Client: How does a nanobody grip a helix surface where small alanines and serines lie among charged side chains and a bulky tryptophan, beside a strand? That is the problem on this universal stress protein from Nitrososphaera sp.

The target is: MKRPYTILVAVDQSENAKRALKTAIWLAKSTGARLIAVHVVPPPPVAEGVAPTTLERLEKAYLSMGSRILADLAWEAGTKHGFKIETLLETGDAREKILAAAKENSADIIVIGSRGMGRIGRLLLGSVSQSVVQNARIPVLVVK

The starting nanobody is: EVQLVESGGGLVQAGGSLRLSCVASGITLNGDFQAWYRQPPGNERDWVATIYRRSSYYADSVKGRFTVSRDNAKNTLYLQMNSLEPEDTATYYCWDNEYNIWGQGTLVTVSS

Predicted complex (target, then binder):
């Protein structure tokens, strides 16, 4: 028997990620797929001499922000689009964690915005999306 | 019928405490993701706290003063609010990710 199609969408606070999510919701509705929204919280910057308790506080602050991002997007998906999304909060390198999440969840397609919060004007493809496109073994949909 | 019902709001003086409850019916709060939001009068909705699996996270404005918890036996999400300030005045809403539902909210008013 065929398993349900699974779409994984990578999200952050950017407008590109919101457009990517909207496209992913449309695709999931059209196909009957489950949709997983993943947010990857970057590790805090490592600096020589920084106390372990300071690094713990920074990590918790980043996770707090990430949890808010996912809650806000899930709220909007439900209230504005009538669609329930599954959420996944990861910590680490987004280039690696998005691919790992796709594999672990048997995703059939990855949806990602062309850029993230690293707003360098006219870049067509941010470093995370470029890495995902280059290294994914499944289809990748880049939303501009 | 699936619903969340918030309660425990009211009028309190600055420095006081309140405990908000969010009772679920028709569903079980055993998913991995619930949150509290608040909407101050005339303003946009603000995130307050998240309980995600076994961890809790808080907005900077409430950190150290508010505590989110979940009692699975009572199918209830809680928000303990201590050291309340006038800026905490808002309607407080609970939310569950698995069913993507909200309650109608409970009003908290903190007077000077």
């Amino acid at each position: 028997m065929k398993r349900p199609y699974t779409i994984l969408v990578a999200v952050d606070q950017s407008e590109n990620a919101k457009r990517a999510l909207k496209t992913a919701i449309w695709l999931a509705k059209s196909t009957g797929a489950r949709l997983i929204a993943v947010h990857v919280v970057p590790p805090p910057p490592v600096a020589e001499g920084v106390a372990p308790t300071t690094l713990e506080r920074l990590e918790k602050a980043y996770l707090s922000m990430g949890s808010r991002i996912l809650a806000d997007l899930a709220w909007e998906a439900g209230t504005k689009h009538g669609f329930k999304i599954e959420t996944l909060l990861e910590t680490g390198d987004a280039r690696e964690k998005i691919l790992a999440a796709a594999k672990e969840n048997s995703a059939d397609i990855i949806v990602i915005g062309s850029r993230g919060m690293g707003r360098i004007g006219r870049l067509l493809l941010g470093s995370v999306s470029q890495s995902v496109v280059q290294n994914a073994r499944i289809p990748v949909l880049v939303v501009k | 019928e699936v619903q969340l019902v918030e309660s425990g709001g009211g009028l309190v003086q600055a420095g006081g405490s309140l405990r908000l409850s969010c009772v679920a019916s028709g569903i079980t709060l055993n998913g991995d993701f619930q949150a509290w939001y608040r909407q101050p009068p005339g303003n946009e909705r603000d995130w307050v706290a998240t309980i995600y699996r076994r961890s809790s996270y808080y907005a900077d404005s409430v950190k150290g003063r508010f505590t989110v918890s979940r009692d699975n036996a009572k199918n209830t999400l809680y928000l303990q609010m201590n050291s309340l300030e006038p800026e905490d005045t808002a309607t407080y809403y609970c939310w569950d990710n698995e069913y993507n539902i909200w309650g109608q909210g409970t009003l908290v008013t903190v007077s000077s």

Consultant: It has to cover the nonpolar atoms while finding partners for any polar groups it buries. All structures and mutation effects here are computed predictions, not measurements. Numbering runs sequentially along each chain, with no antibody scheme, and every mutation is in the binder.

Client: Would it bind better or worse after W95F/N97T in CDR3?

Consultant: Worse, by prediction. One ring shrinks and an amide becomes a branched alcohol, but neither the start nor this mutant docks convincingly, so contacts cannot say why.

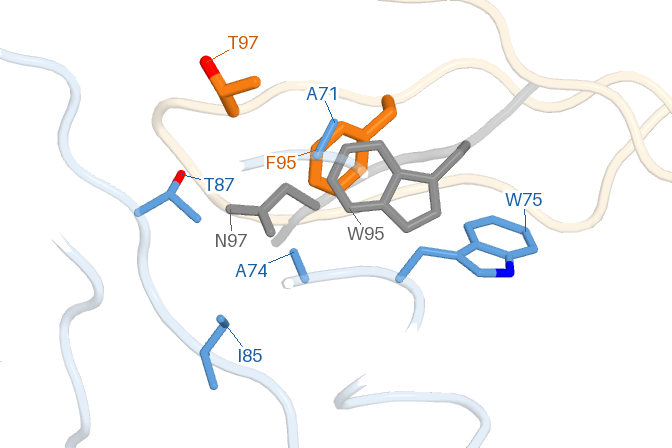
W95F/N97T with target A71, A74, W75, I85 and T87, with old side chains gray, new ones orange and target residues blue. In every panel, a dashed line is a polar contact in that particular model; a bond that most other predictions lack is treated as absent in the text.

Client: Consider S55R in CDR2. Does it raise, lower or preserve binding?

Consultant: It lowers predicted binding. A long, positive side chain replaces a small hydroxyl, and the binder's placement remains too uncertain to interpret.

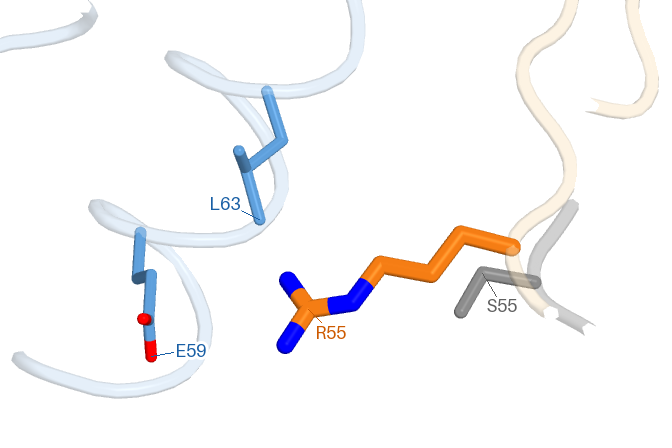
S55R with target E59 and L63.

Client: Does N97Y/E98R in CDR3 make a better or a worse binder?

Consultant: A worse one, as modelled. Adding a ring and reversing a charge still yields no reliable binding mode, so the starting design stays.

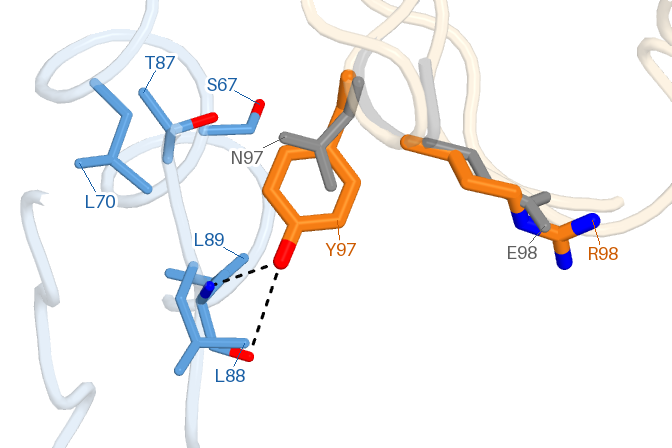
N97Y/E98R with target S67, L70 and T87 to L89, the old binder laid onto the new pose.

Client: Would binding be better or worse after Y52Q in CDR2?

Consultant: Better, the prediction says. The previously unsettled binder now takes a defined position, with its Q52 hydrogen bonding to T87 on the target strand. A slim, flexible amide probably suits that polar spot better than a bulky ring. Y52Q is carried forward.

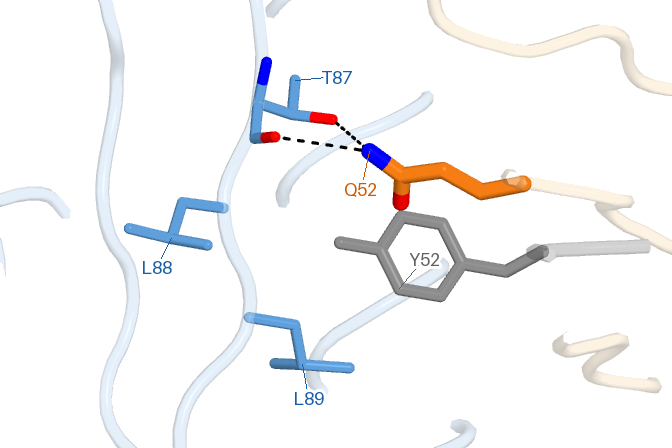
Y52Q with target T87, L88 and L89.

Client: Consider adding Y57I/Y58E, also in CDR2. What happens to binding?

Consultant: It is predicted to rise, and both mutations are kept. Binder Y57 lies against target L63, S64, S67 and L89, whereas I57 rests on S64 and S67. Position 58 bonds to target S64 through its backbone with either side chain.

Elsewhere, binder D32 gains a salt bridge to target K84, binder E98 settles against that lysine, and binder D60 gains a backbone hydrogen bond to target S64. Shedding the rings may let the whole nanobody seat better, though neither mutation can be credited alone.

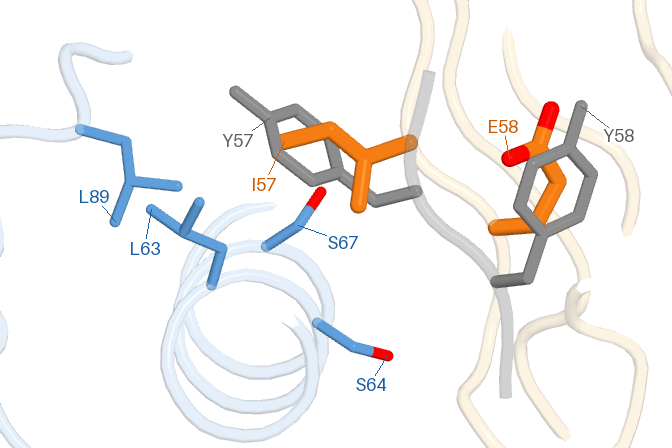
Y57I/Y58E with target L63, S64, S67 and L89.

Client: Does E98Q turn that into a better or a worse binder?

Consultant: A far worse one, by prediction. Binder E98 forms a salt bridge with K84 in a target loop. Glutamine keeps roughly the shape but drops the charge, and the mutant has no dependable placement, suggesting that the charge pair anchors CDR3.

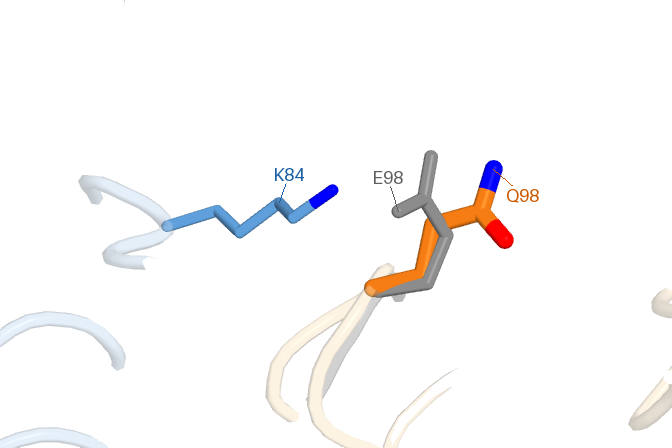
E98Q with target K84, the mutant laid onto the earlier design's pose.

Client: Would it bind better or worse after E98T/N100R?

Consultant: Far worse, as computed. The salt bridge to target K84 goes, as does binder N100's hydrogen bond to the backbone of target G78. The nanobody sits differently, with T98 lacking a steady partner and R100 grazing target P44, P45 and V46. Either loss could contribute.

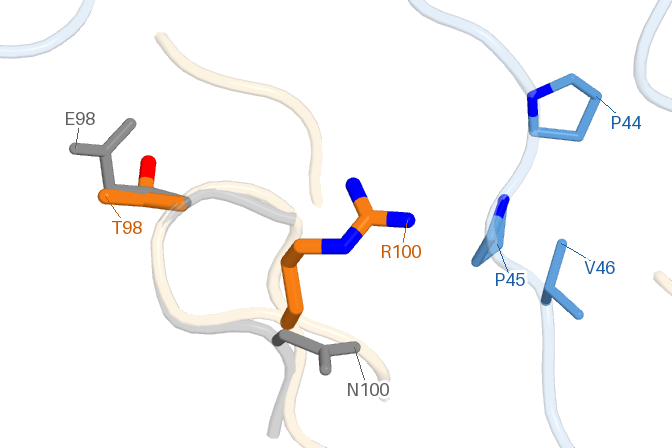
E98T/N100R with target P44, P45 and V46, the old binder laid onto the new pose.

Client: Consider D32N/R53N/W95Y, spanning all three CDRs. Does it raise, lower or preserve binding?

Consultant: It sharply lowers predicted binding. In the best design so far, D32 pairs with target K84, W95 covers target A74 and W75, and R53 has no consistent contact. The mutant docks differently: N32 brushes target R115, N53 bonds to the backbone of target Q13, and Y95 meets target P45. Losing the charge or the broad indole may undo the original fit.

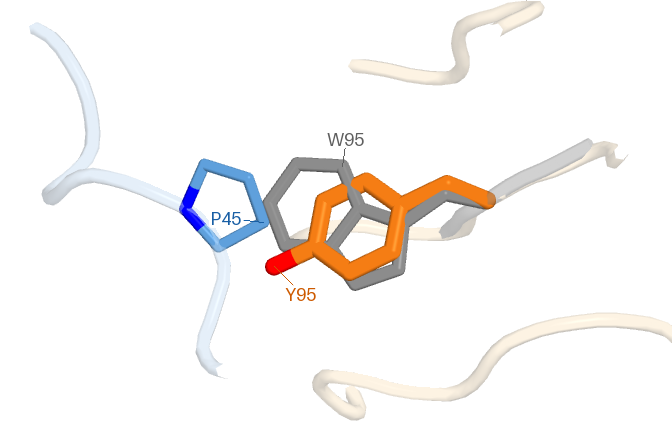
W95Y with target P45, the old binder laid onto the new pose.

Client: Is the binder better or worse with I57P?

Consultant: Much worse, in the prediction. Binder I57 rests on target S64 and S67, while the proline mutant finds no convincing position. Proline restricts the backbone and removes its NH, which may distort the stretch of CDR2 lining the helix.

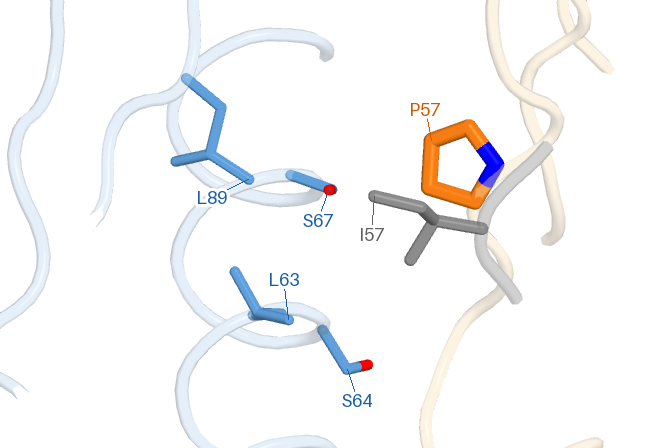
I57P with target L63, S64, S67 and L89.

Client: Would it bind better or worse after F33Y/N97W/N100Q?

Consultant: Worse, as modelled. Beforehand, F33 in CDR1 sits against target A71, A74 and T87, while binder N97 and N100 bond to the target backbone at I85 and G78. Afterwards the nanobody relocates: Y33 bonds to target H39, W97 lies on target P42 and P43, and Q100 has no steady partner. The larger side chains may not fit the original site.

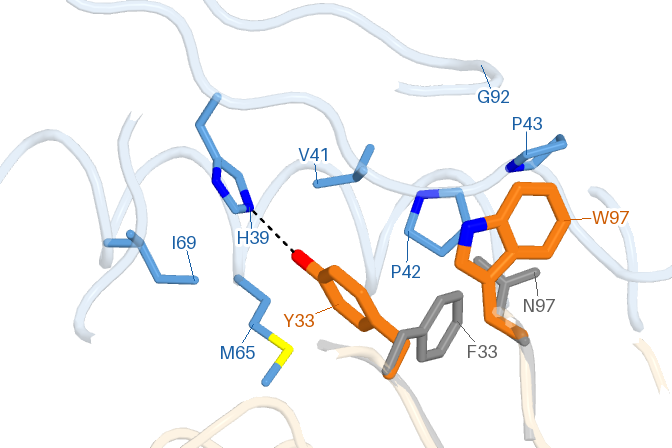
F33Y/N97W with target residues including H39, V41, P42, P43 and M65, the old binder laid onto the new pose.

Client: Consider F33Y/Q52N/A59E. Does binding rise, fall or hold?

Consultant: It is expected to fall steeply, with no trustworthy docking. Y33 adds a hydroxyl where phenylalanine meets target alanines, N52 shortens the amide that reaches target T87's side chain and backbone, and E59 adds charge where alanine skims target S64 and R68. Any of these could be responsible.

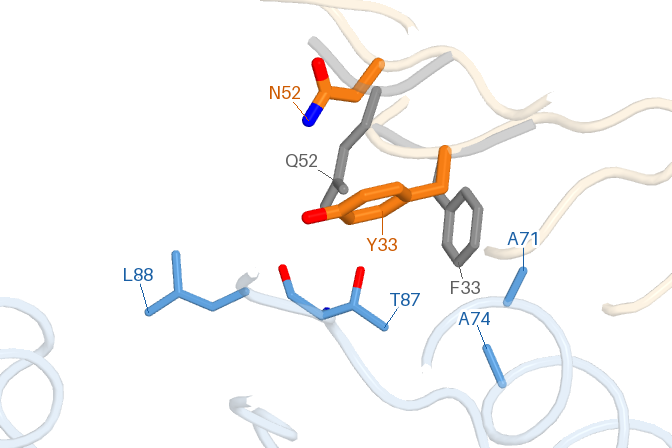
F33Y/Q52N with target A71, A74, T87 and L88, the mutant laid onto the earlier design's pose.

Client: Does F33Y/E98D/N100G give a better or a worse binder?

Consultant: A far worse one is predicted, without a settled position. Aspartate keeps the charge but may reach target K84 poorly, and glycine removes the side chain lying against target G78. F33Y recurs in these losses but is never tested alone.

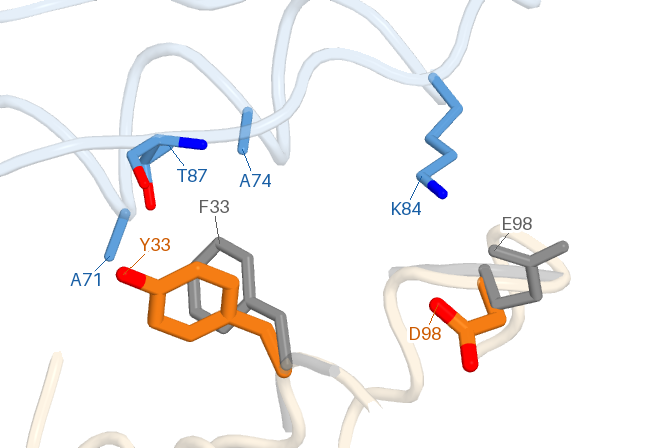
F33Y/E98D with target A71, A74, K84 and T87, the mutant laid onto the earlier design's pose.

Client: Would binding be better or worse after F33T/Q52K/N100Y?

Consultant: Far worse, by prediction. The ring over target A71 and A74 goes, and the amides facing target T87 and G78 become a cation and a bulky ring. No credible arrangement emerges, so the effects cannot be separated.

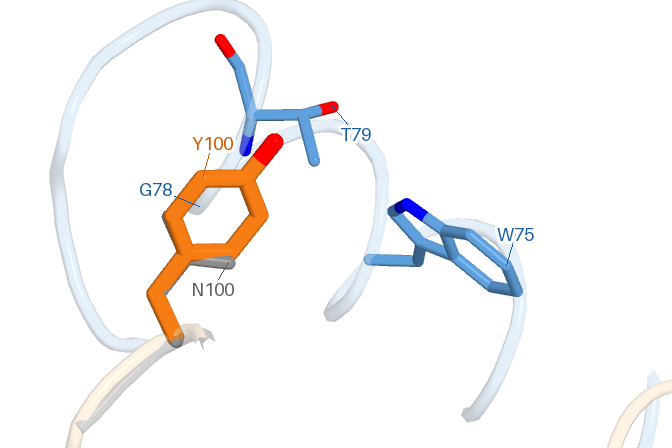
N100Y with target W75, G78 and T79, the mutant laid onto the earlier design's pose.

Client: Consider F33L/S55R. Does it raise, lower or preserve binding?

Consultant: It raises predicted binding, and both mutations are carried forward. Binder L33 only brushes target A74 and T87, where phenylalanine is packed, but R55 hydrogen bonds to the backbone of target L89, whereas serine has no steady partner. Binder T50 gains a bond to target S67, and binder W102 takes over from Y37 and R45 against target W75.

S55R alone does worse in the starting design, so either arginine helps only once CDR2 is seated, or the gain depends on leucine.

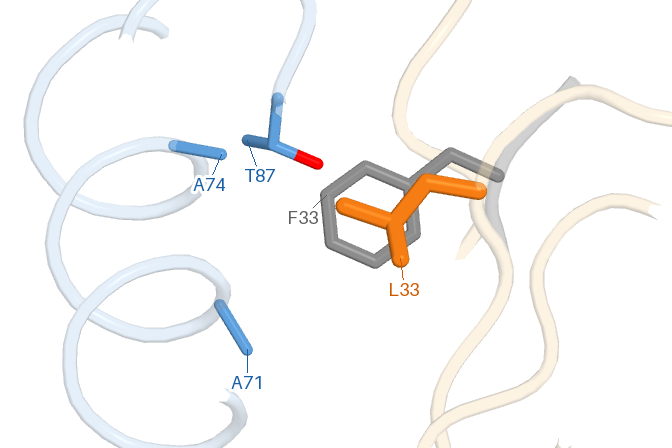
F33L with target A71, A74 and T87.

Client: Does N30G/G31D/Q34L in CDR1 make it a better or a worse binder?

Consultant: A better one, as computed, so it becomes the best design so far. None of these positions steadily touches the target before or after, so their contacts do not explain it. Binder Y37 gains a hydrogen bond to the backbone of target D72, binder R45 returns to target W75, and binder T50 loses its bond to target S67. A change in loop shape might be the cause.

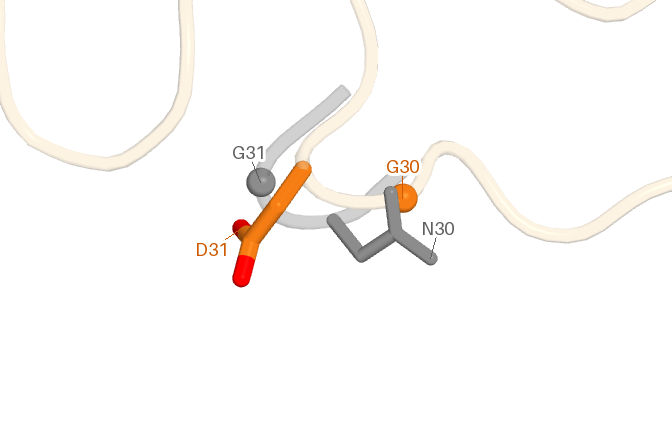
N30G/G31D, with no target residue close enough to be drawn.

Client: Would it bind better or worse after Q52E?

Consultant: Far worse, the prediction says. Binder Q52 bonds to both the side chain and backbone of target T87. E52 still touches and bonds to that residue but loses the backbone bond. Glutamine's NH2 can donate to a backbone carbonyl and a carboxylate cannot, so the lost donor, perhaps with the cost of burying a charge, is the likely reason.

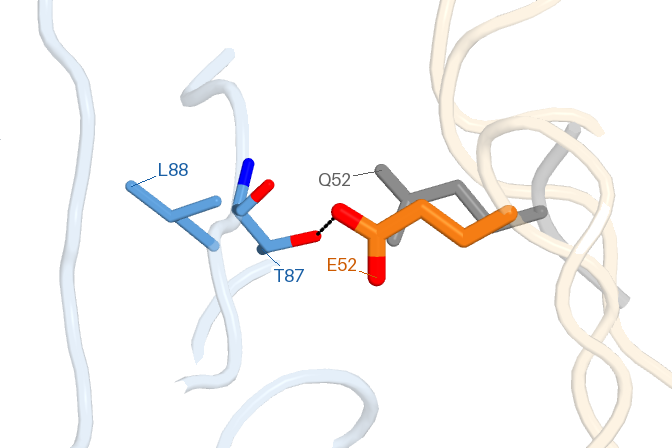
Q52E with target T87 and L88.

Client: Consider R54D in CDR2. Does binding rise, fall or hold?

Consultant: It is predicted to stay about the same. Neither side chain has a steady target contact, which probably explains why reversing the charge matters so little. R54 stays.

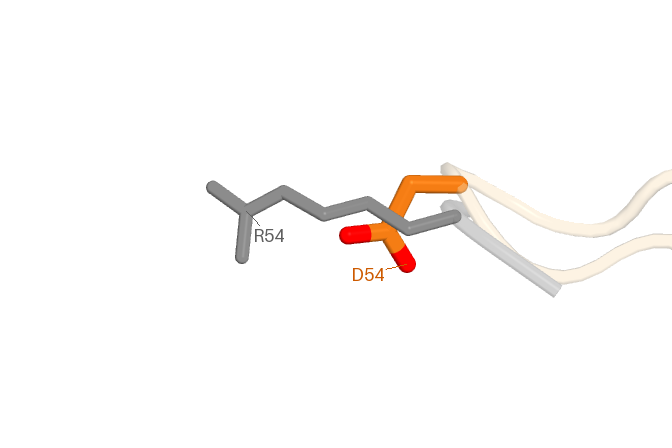
R54D, with no target residue close enough to be drawn.

Client: Which design is best overall?

Consultant: The one carrying N30G/G31D/F33L/Q34L/Y52Q/S55R/Y57I/Y58E. It is predicted to bind far better than the start, with moderate confidence in its interface.

Its sequence is: EVQLVESGGGLVQAGGSLRLSCVASGITLGDDLLAWYRQPPGNERDWVATIQRRRSIEADSVKGRFTVSRDNAKNTLYLQMNSLEPEDTATYYCWDNEYNIWGQGTLVTVSS

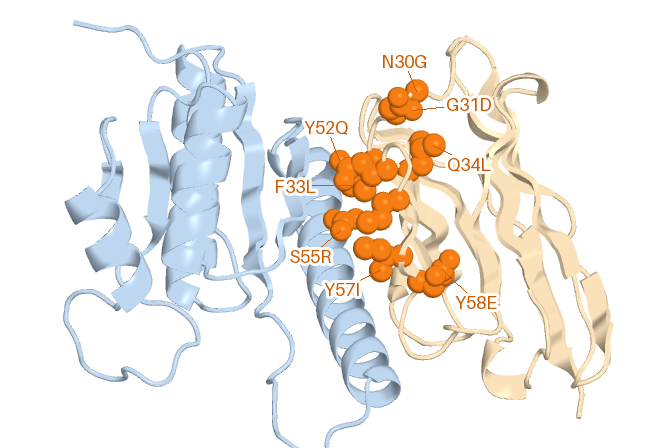
The whole final complex, with the target pale blue, the binder pale orange and side chains that differ from the start as orange spheres.

Client: So what does this target want from a binder?

Consultant: Single mutations give the clearest guidance. The predictions favor glutamine at binder position 52 to hydrogen bond with target T87, and glutamate at 98 to pair with target K84. At 57, they favor isoleucine over proline against target L63, S64 and S67.

Less directly, they support a broad aromatic at 95 over target A74 and W75, and small amides at 97 and 100 for the target backbone at I85 and G78. Leucine at 33 is favored together with arginine at 55, which reaches the backbone of target L89.

The binder's framework also carries much of the modelled interface, though no mutant tests it. Its Y37 bonds to target A71 and D72, R45 and W102 cover target W75 and T79, D46 pairs with target R68, and W47, D60 and K63 lie along the helix.

The predictions argue against an acid at 52, loss of the charge at 98, and proline at 57. Tyrosine at 33 and replacements at 95, 97 and 100 also look unfavorable, though only combined mutations speak to those.